The target is a MarR family protein from Paenibacillus.

Target sequence: MENQAETHRNPAVIKNLRRFIVQLGRLEKHPFVFGKAGPLTPGEIHTIDAIGPEGGVFMSEVAHRLAITKGAVTQMILRLEEKNLVRRTPNPADSRSTLVSLTDAGLEAYRAHEAMHLNFIRDLSSQLDEREIEIFDKCLEKLCRHLTTE

Starting minibinder sequence: MTLEEAQDRLKDVVEKYDGSNKDELRQAMQELAQAMQEEGYGDFSAPYDLIMALVEFADDDEYEEALSIAAKFMLVLAKYYIQQ

Nothing here has been measured: the structures and all effects on binding are computed predictions.

## Design 1: D59E/I69V

The binder's loop residue D59 forms salt bridges with target K138 and K142, while its I69, on helix 4, packs against target L128, E132, I135 and F136. With the starting binder as the reference, predicted affinity is maintained. E59 keeps only the K142 bridge and V69 loses I135, so those lost contacts seem dispensable. Mutations are carried forward only when they improve the prediction, and the reference stays.

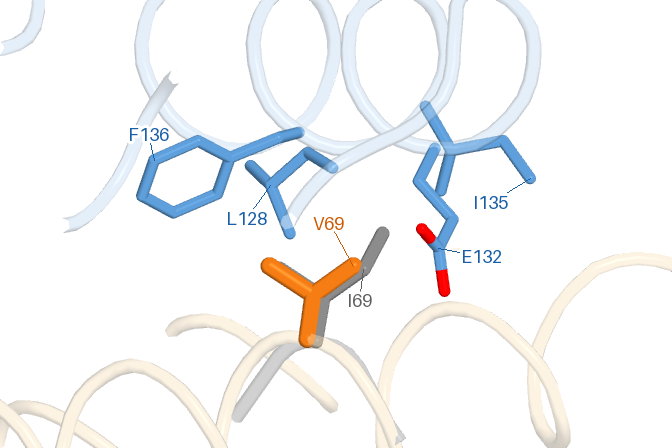
I69V, with the old side chain in gray, the new one in orange, and target L128, E132, I135 and F136 in blue. In every panel, a dashed line is a polar contact in that particular model; some don't hold up in repeat predictions, and the text doesn't count them.

## Design 2: D12E/E65D

Binder D12, on helix 1, has no steady contact with the target; E65, on helix 4, bridges to target R131 and rests against it and I135. The modelled variant binds as favorably as the reference. E12 stays out of the interface, and D65 retains the bridge and the I135 contact, probably because the shorter acid still reaches.

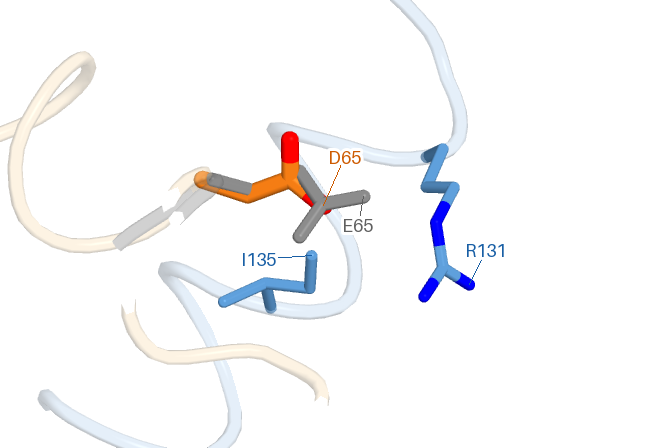
E65D beside target R131 and I135.

## Design 3: K79Y/Y80M

On binder helix 4, K79 pairs with target D123. Its neighbor Y80 lies against target M116, N119 and F120, hydrogen bonding to D123 and the backbone of N119 and F120. The predicted interface is about as good as the reference's. Y79 finds no steady partner, but M80 still covers M116 and F120, and binder V76 picks up D123. Nonpolar packing may be enough here.

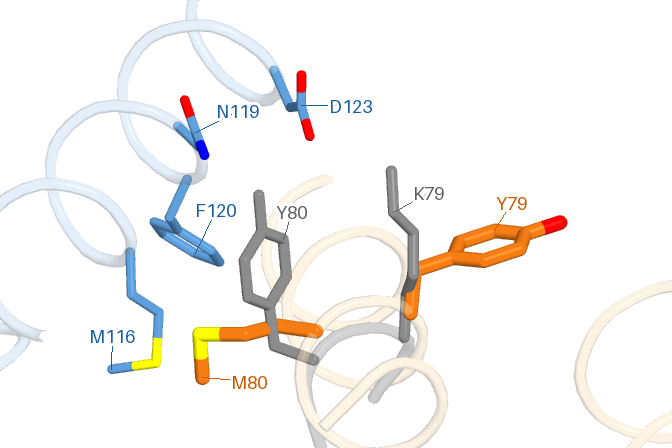
Y80M and K79Y with target M116, N119, F120 and D123.

## Design 4: L50A/I69V

Binder L50, on helix 3, sits among target F20, L24, L27 and L143, and binder I69 meets target L128, E132, I135 and F136. Compared with the reference, the variant shows essentially no change in predicted affinity. A50 only grazes F20, L24 and L27, and V69 again loses I135. The contacts do not explain why giving up this much packing costs so little.

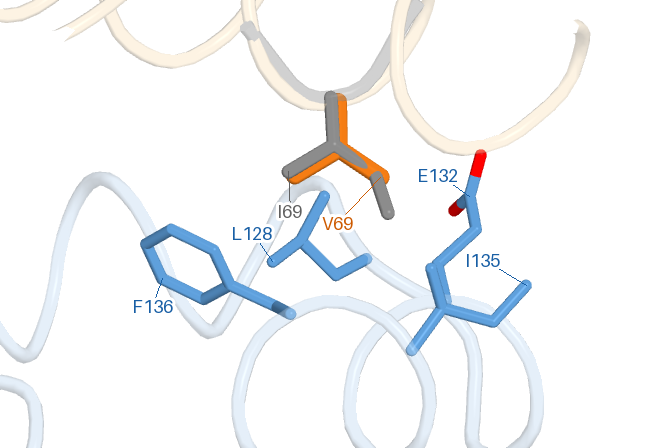
I69V among target L128, E132, I135 and F136.

## Design 5: D43S/E62A

Binder D43, on helix 3, touches target H30 and hydrogen bonds to the backbone of K29 and H30. The binder's loop residue E62 contacts target I135 and bridges to K138. Binding is expected to stay level with the reference. S43 just brushes target E28, and A62 keeps only I135. The lost polar interactions may be worth little in competition with water.

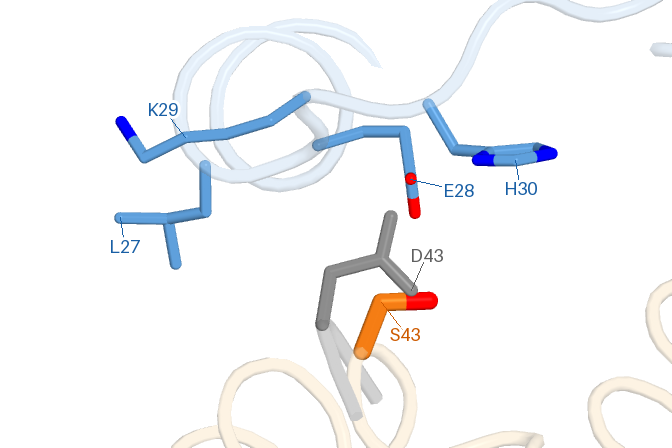
D43S near target L27, E28, K29 and H30.

## Design 6: L54H/E62V

Binder L54, on helix 3, nestles against target F136, C139, L140 and L143; binder E62 contacts target I135 and K138. The pair sharply reduces predicted binding relative to the reference. The binder can no longer be placed reliably, so there are no new contacts to read. Since alanine is tolerated at 62, I suspect the polar histidine in a hydrophobic patch, though it is not tested alone.

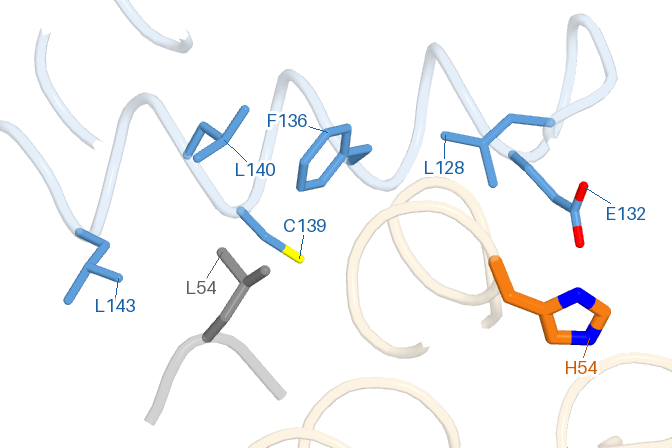
L54H, overlaid on the earlier design's pose, with target L128, E132, F136, C139, L140 and L143.

## Design 7: A53V/F73W

Binder A53, on helix 3, has no steady target partner, whereas F73, on helix 4, packs against target F20, L24, F120, L124 and F136. Predicted affinity falls below that of the reference. V53 skims target L143, W73 trades target L24 for L140, and binder A46 loses target L27. The added bulk may disturb how the helices seat, but either mutation could be responsible.

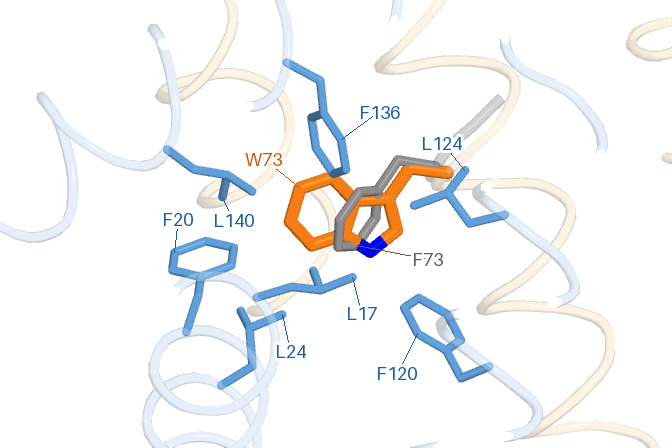
F73W among target L17, F20, L24, F120, L124, F136 and L140.

## Design 8: P47K/E62Q

Binder P47, within helix 3, makes only glancing contact with target L24, while binder E62 touches target I135 and bridges to K138. In the modelled complex, this variant binds more favorably and becomes the new reference.

K47 lies along target L24 and L27 and forms a salt bridge with E28; Q62 keeps I135 without the bridge. Binder L50 gains target Q23 and binder I51 gains target F20, although binder F57 loses target C139 and Y80 its bond to the F120 backbone. Lysine plausibly suits a hydrophobic edge bordered by an acid, and removing proline may regularize the helix, but the two mutations are not separated.

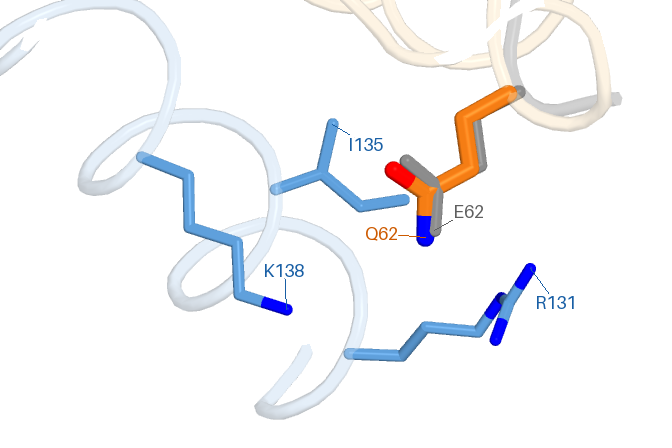
E62Q with target R131, I135 and K138.

## Design 9: K72L/Q84K

Binder K72, on helix 4, bridges to target E132 and hydrogen bonds to the Q127 backbone. The binder's terminal Q84 touches target F32 and bonds to the V33 backbone. The predicted interface roughly equals that of the reference, which now carries P47K/E62Q. L72 lightly touches target L124, Q127 and L128, and K84 keeps only F32, so these polar links appear optional.

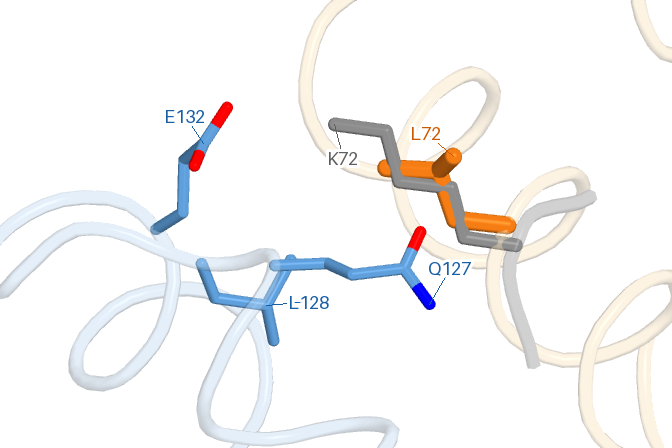
K72L beside target Q127, L128 and E132.

## Design 10: Y41R/F57W

The binder's loop residue Y41 grazes target E28 and H30, and its F57, on helix 3, rests on target K142, L143 and H146. Against the reference, the variant shows no real change in computed affinity. R41 remains peripheral, while W57 keeps those partners and adds target C139 and a backbone hydrogen bond to K142. The site seems to accept a larger ring without rewarding it.

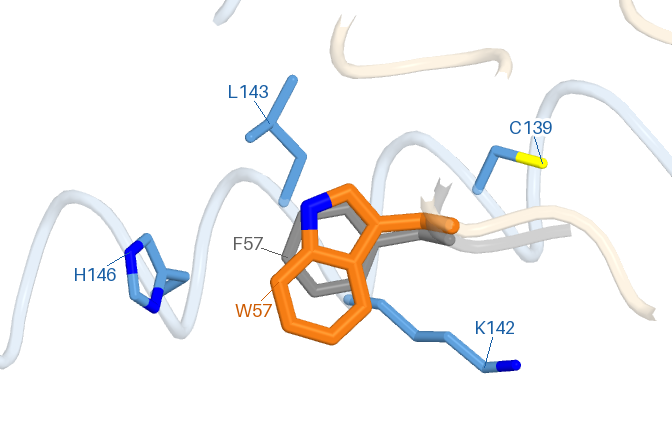
F57W against target C139, K142, L143 and H146.

## Design 11: G40A/E65R

Binder G40, in a loop, scarcely reaches target H30; binder E65 bridges to target R131 and packs against it and I135. Binding is expected to match the reference. A40 has no steady contact, and R65 retains the packing despite placing a positive charge near R131. Flexible side chains may let water screen the repulsion.

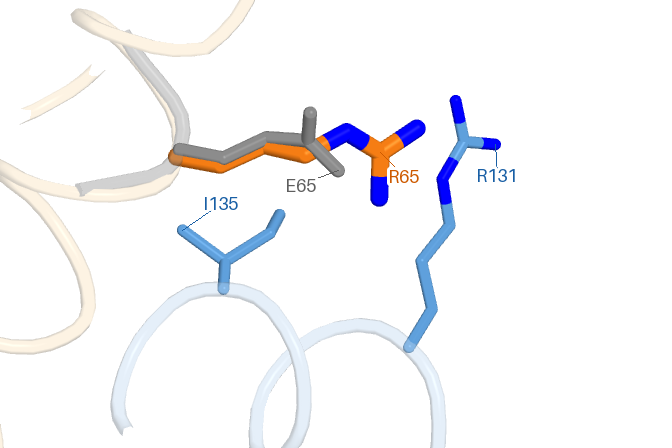
E65R next to target R131 and I135.

## Design 12: L50M/I69E

Binder L50 now contacts target F20, Q23, L24 and L27, and binder I69 sits among target L128, E132, I135 and F136. These mutations greatly weaken predicted binding relative to the reference, and no trustworthy pose emerges. A carboxylate among hydrophobic residues and beside E132 is a plausible cause, although this design alone cannot exclude the methionine.

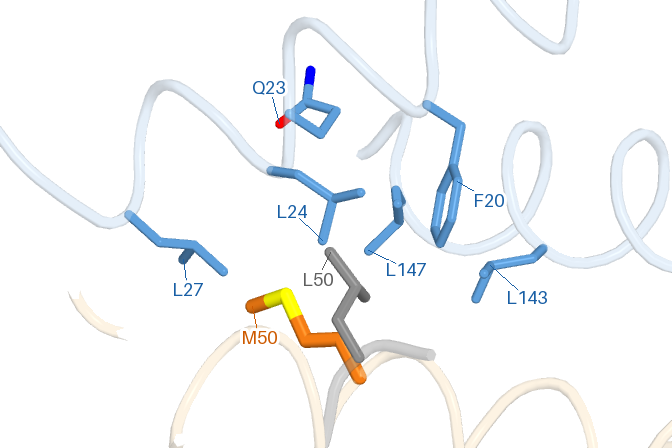
L50M, overlaid on the earlier design's pose, with target F20, Q23, L24, L27, L143 and L147.

## Design 13: L54E/Y80I

Binder L54 touches target F20, F136, C139, L140 and L143. Binder Y80 covers target M116, N119, F120 and D123, hydrogen bonding to D123 and the N119 backbone. Predicted affinity drops far below that of the reference. The complex is too uncertain to yield contacts. Burying a charge at 54 would be costly, consistent with the histidine result, but isoleucine at 80 may contribute.

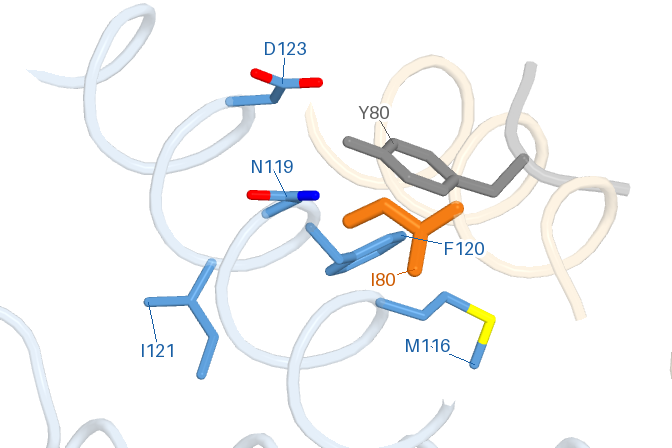
Y80I, overlaid on the earlier design's pose, with target M116, N119, F120, I121 and D123.

## Design 14: A66R/L77R

On binder helix 4, A66 just reaches target I135 and L77 leans on target F120. The modelled variant binds far less favorably than the reference. R66 contacts target I135 and C139, and R77 keeps F120 while bridging to target E28. However, binder L50, I51 and F57 lose target Q23, F20 and H146, respectively. Long, charged side chains probably crowd the hydrophobic interface, at a cost the new salt bridge cannot repay.

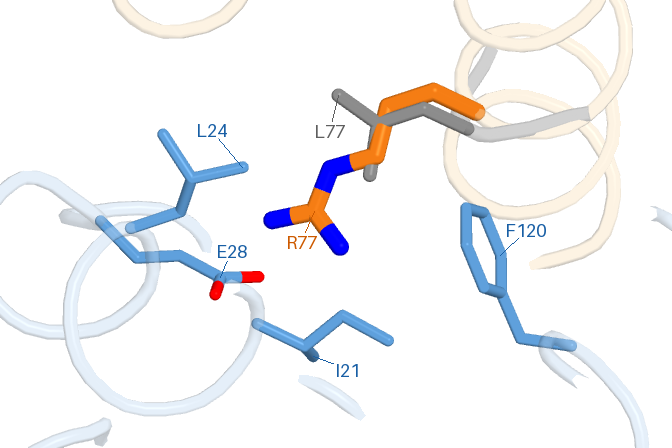
L77R with target I21, L24, E28 and F120.

## Design 15: L50M/L77M

Binder L50 packs against target F20, Q23, L24 and L27, and binder L77 against target F120. The computed interface is about equal to the reference's. Both methionines preserve those contacts, as one might expect of similarly sized hydrophobic residues. Tolerance of M50 here points to I69E as the likely problem in design 12.

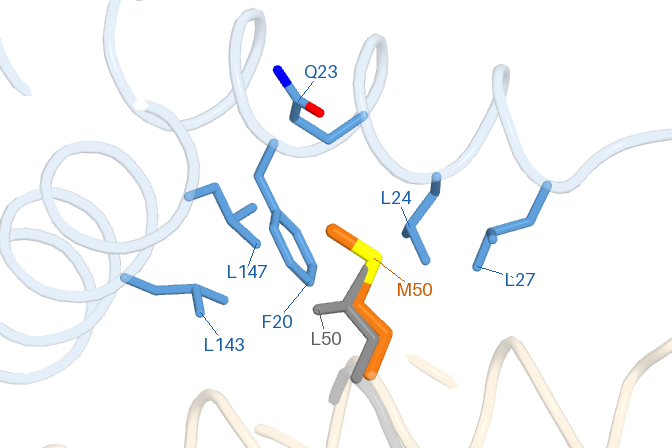
L50M among target F20, Q23, L24, L27, L143 and L147.

## Design 16: L77M/Y80W

Binder L77 and Y80 share target F120, with Y80 also engaging target M116, N119 and D123. Compared with the reference, predicted affinity is essentially unchanged. M77 keeps F120, while W80 covers M116, N119 and F120 and still hydrogen bonds to D123. Taken with M80, this suggests that several large side chains fit this surface.

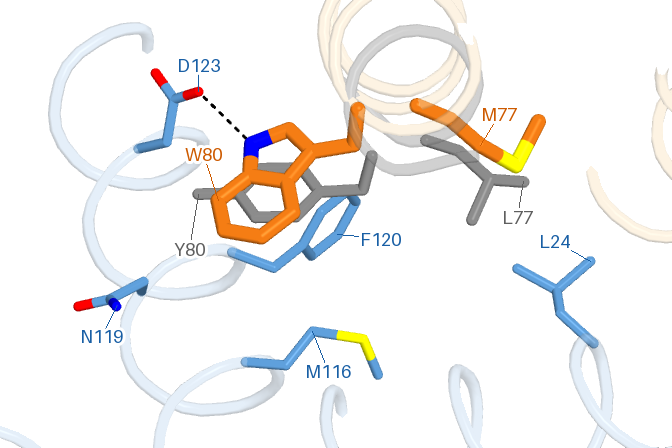
Y80W and L77M with target L24, M116, N119, F120 and D123.

## Design 17: A70V/F73V

On binder helix 4, A70 has no steady target contact, while F73 reaches target F20, L24, F120, L124 and F136. Binding is expected to increase over the reference, and this design takes its place.

V70 still has no steady partner, and V73 retains only L124 and F136. Farther off, binder D43 gains contacts with target E28 and K29, including a hydrogen bond to the K29 backbone, while binder Y81 loses its bond to E28. The local contacts do not explain the gain. A smaller residue at 73 might let the helices settle, which would fit the tryptophan result, or V70 might improve the binder's own packing.

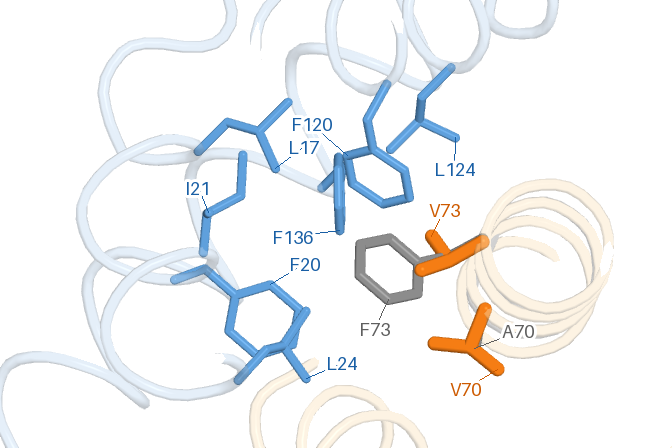
F73V and A70V with target L17, F20, I21, L24, F120, L124 and F136.

## Design 18: L50I/I51V

In the new reference, binder L50 meets target F20, Q23, L24, L27 and L143, and its neighbor I51 touches F20. The pair reduces predicted binding. I50 loses Q23 and L143, V51 has no steady contact, and binder Y41 and D43 lose some of their hold on the target's E28–H30 loop. Because alanine and methionine at 50 are tolerated in earlier designs, lost bulk there is an unlikely explanation; isoleucine's branching near the backbone or the shortening at 51 fits better.

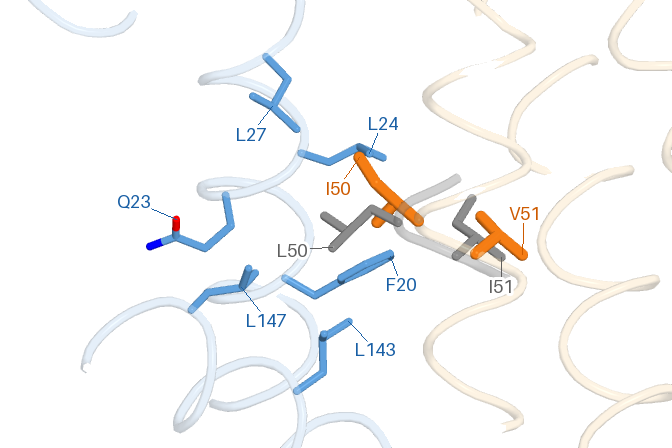
L50I and I51V with target F20, Q23, L24, L27, L143 and L147.

## Design 19: L54K/V73G

Binder L54 lies against target F20, F136, C139, L140 and L143, and binder V73 against target L124 and F136. Predicted affinity falls steeply from the reference, with no dependable arrangement of the complex. Lysine probably brings charge into the hydrophobic patch, while glycine removes packing and may destabilize helix 4. Their effects cannot be told apart.

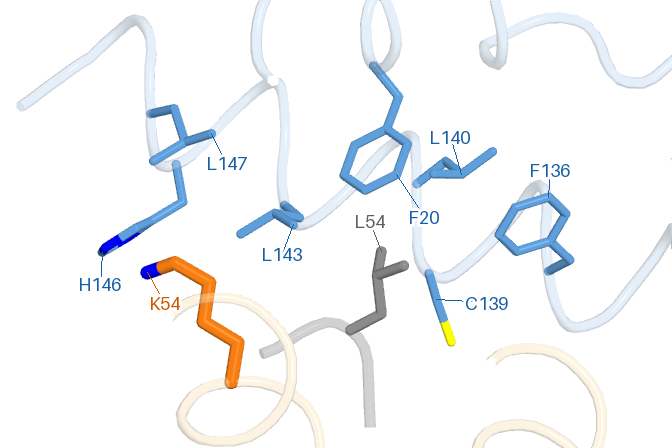
L54K, overlaid on the earlier design's pose, with target F20, F136, C139, L140, L143, H146 and L147.

## What the predictions favor

The best binder is design 17, which carries P47K/E62Q/A70V/F73V and is predicted to bind far better than the start.

Final sequence: MTLEEAQDRLKDVVEKYDGSNKDELRQAMQELAQAMQEEGYGDFSAKYDLIMALVEFADDDQYEEALSIVAKVMLVLAKYYIQQ

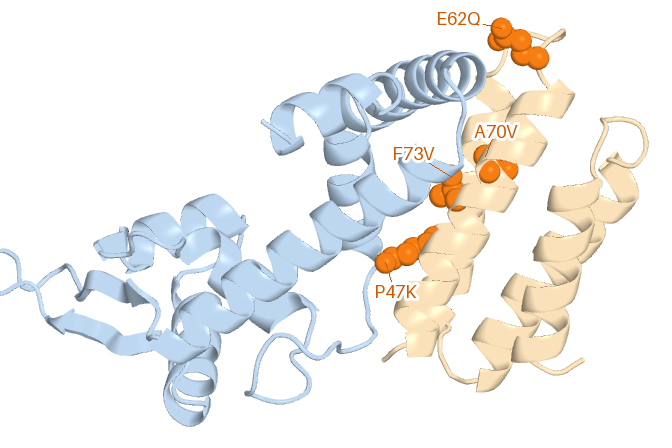
The final complex, with the target in pale blue, the binder in pale orange, and side chains that differ from the start as orange spheres.

The predictions favor a hydrophobic face on binder helices 3 and 4. They favor leucine at 54, against target F20, F136, C139, L140 and L143, and isoleucine or valine at 69, against target L128 and F136. Leucine or methionine suits binder positions 50 and 77, an aromatic ring suits 57, and tyrosine, tryptophan or methionine suits 80, over target M116 and F120.

The modelled gains come in pairs: binder K47, which lies across target L24 and L27 to reach E28, together with Q62; and the compact V73 together with V70. The polar contacts of binder positions 43, 59, 65, 72, 79 and 84 can change with little predicted effect.

What the predictions disfavor most is polarity or charge within the hydrophobic face: every design that puts it at binder position 54, at 69, or at 66 and 77 together fares far worse. A53V/F73W and L50I/I51V are also best avoided, which suggests that even nonpolar side chains need a shape that fits this target.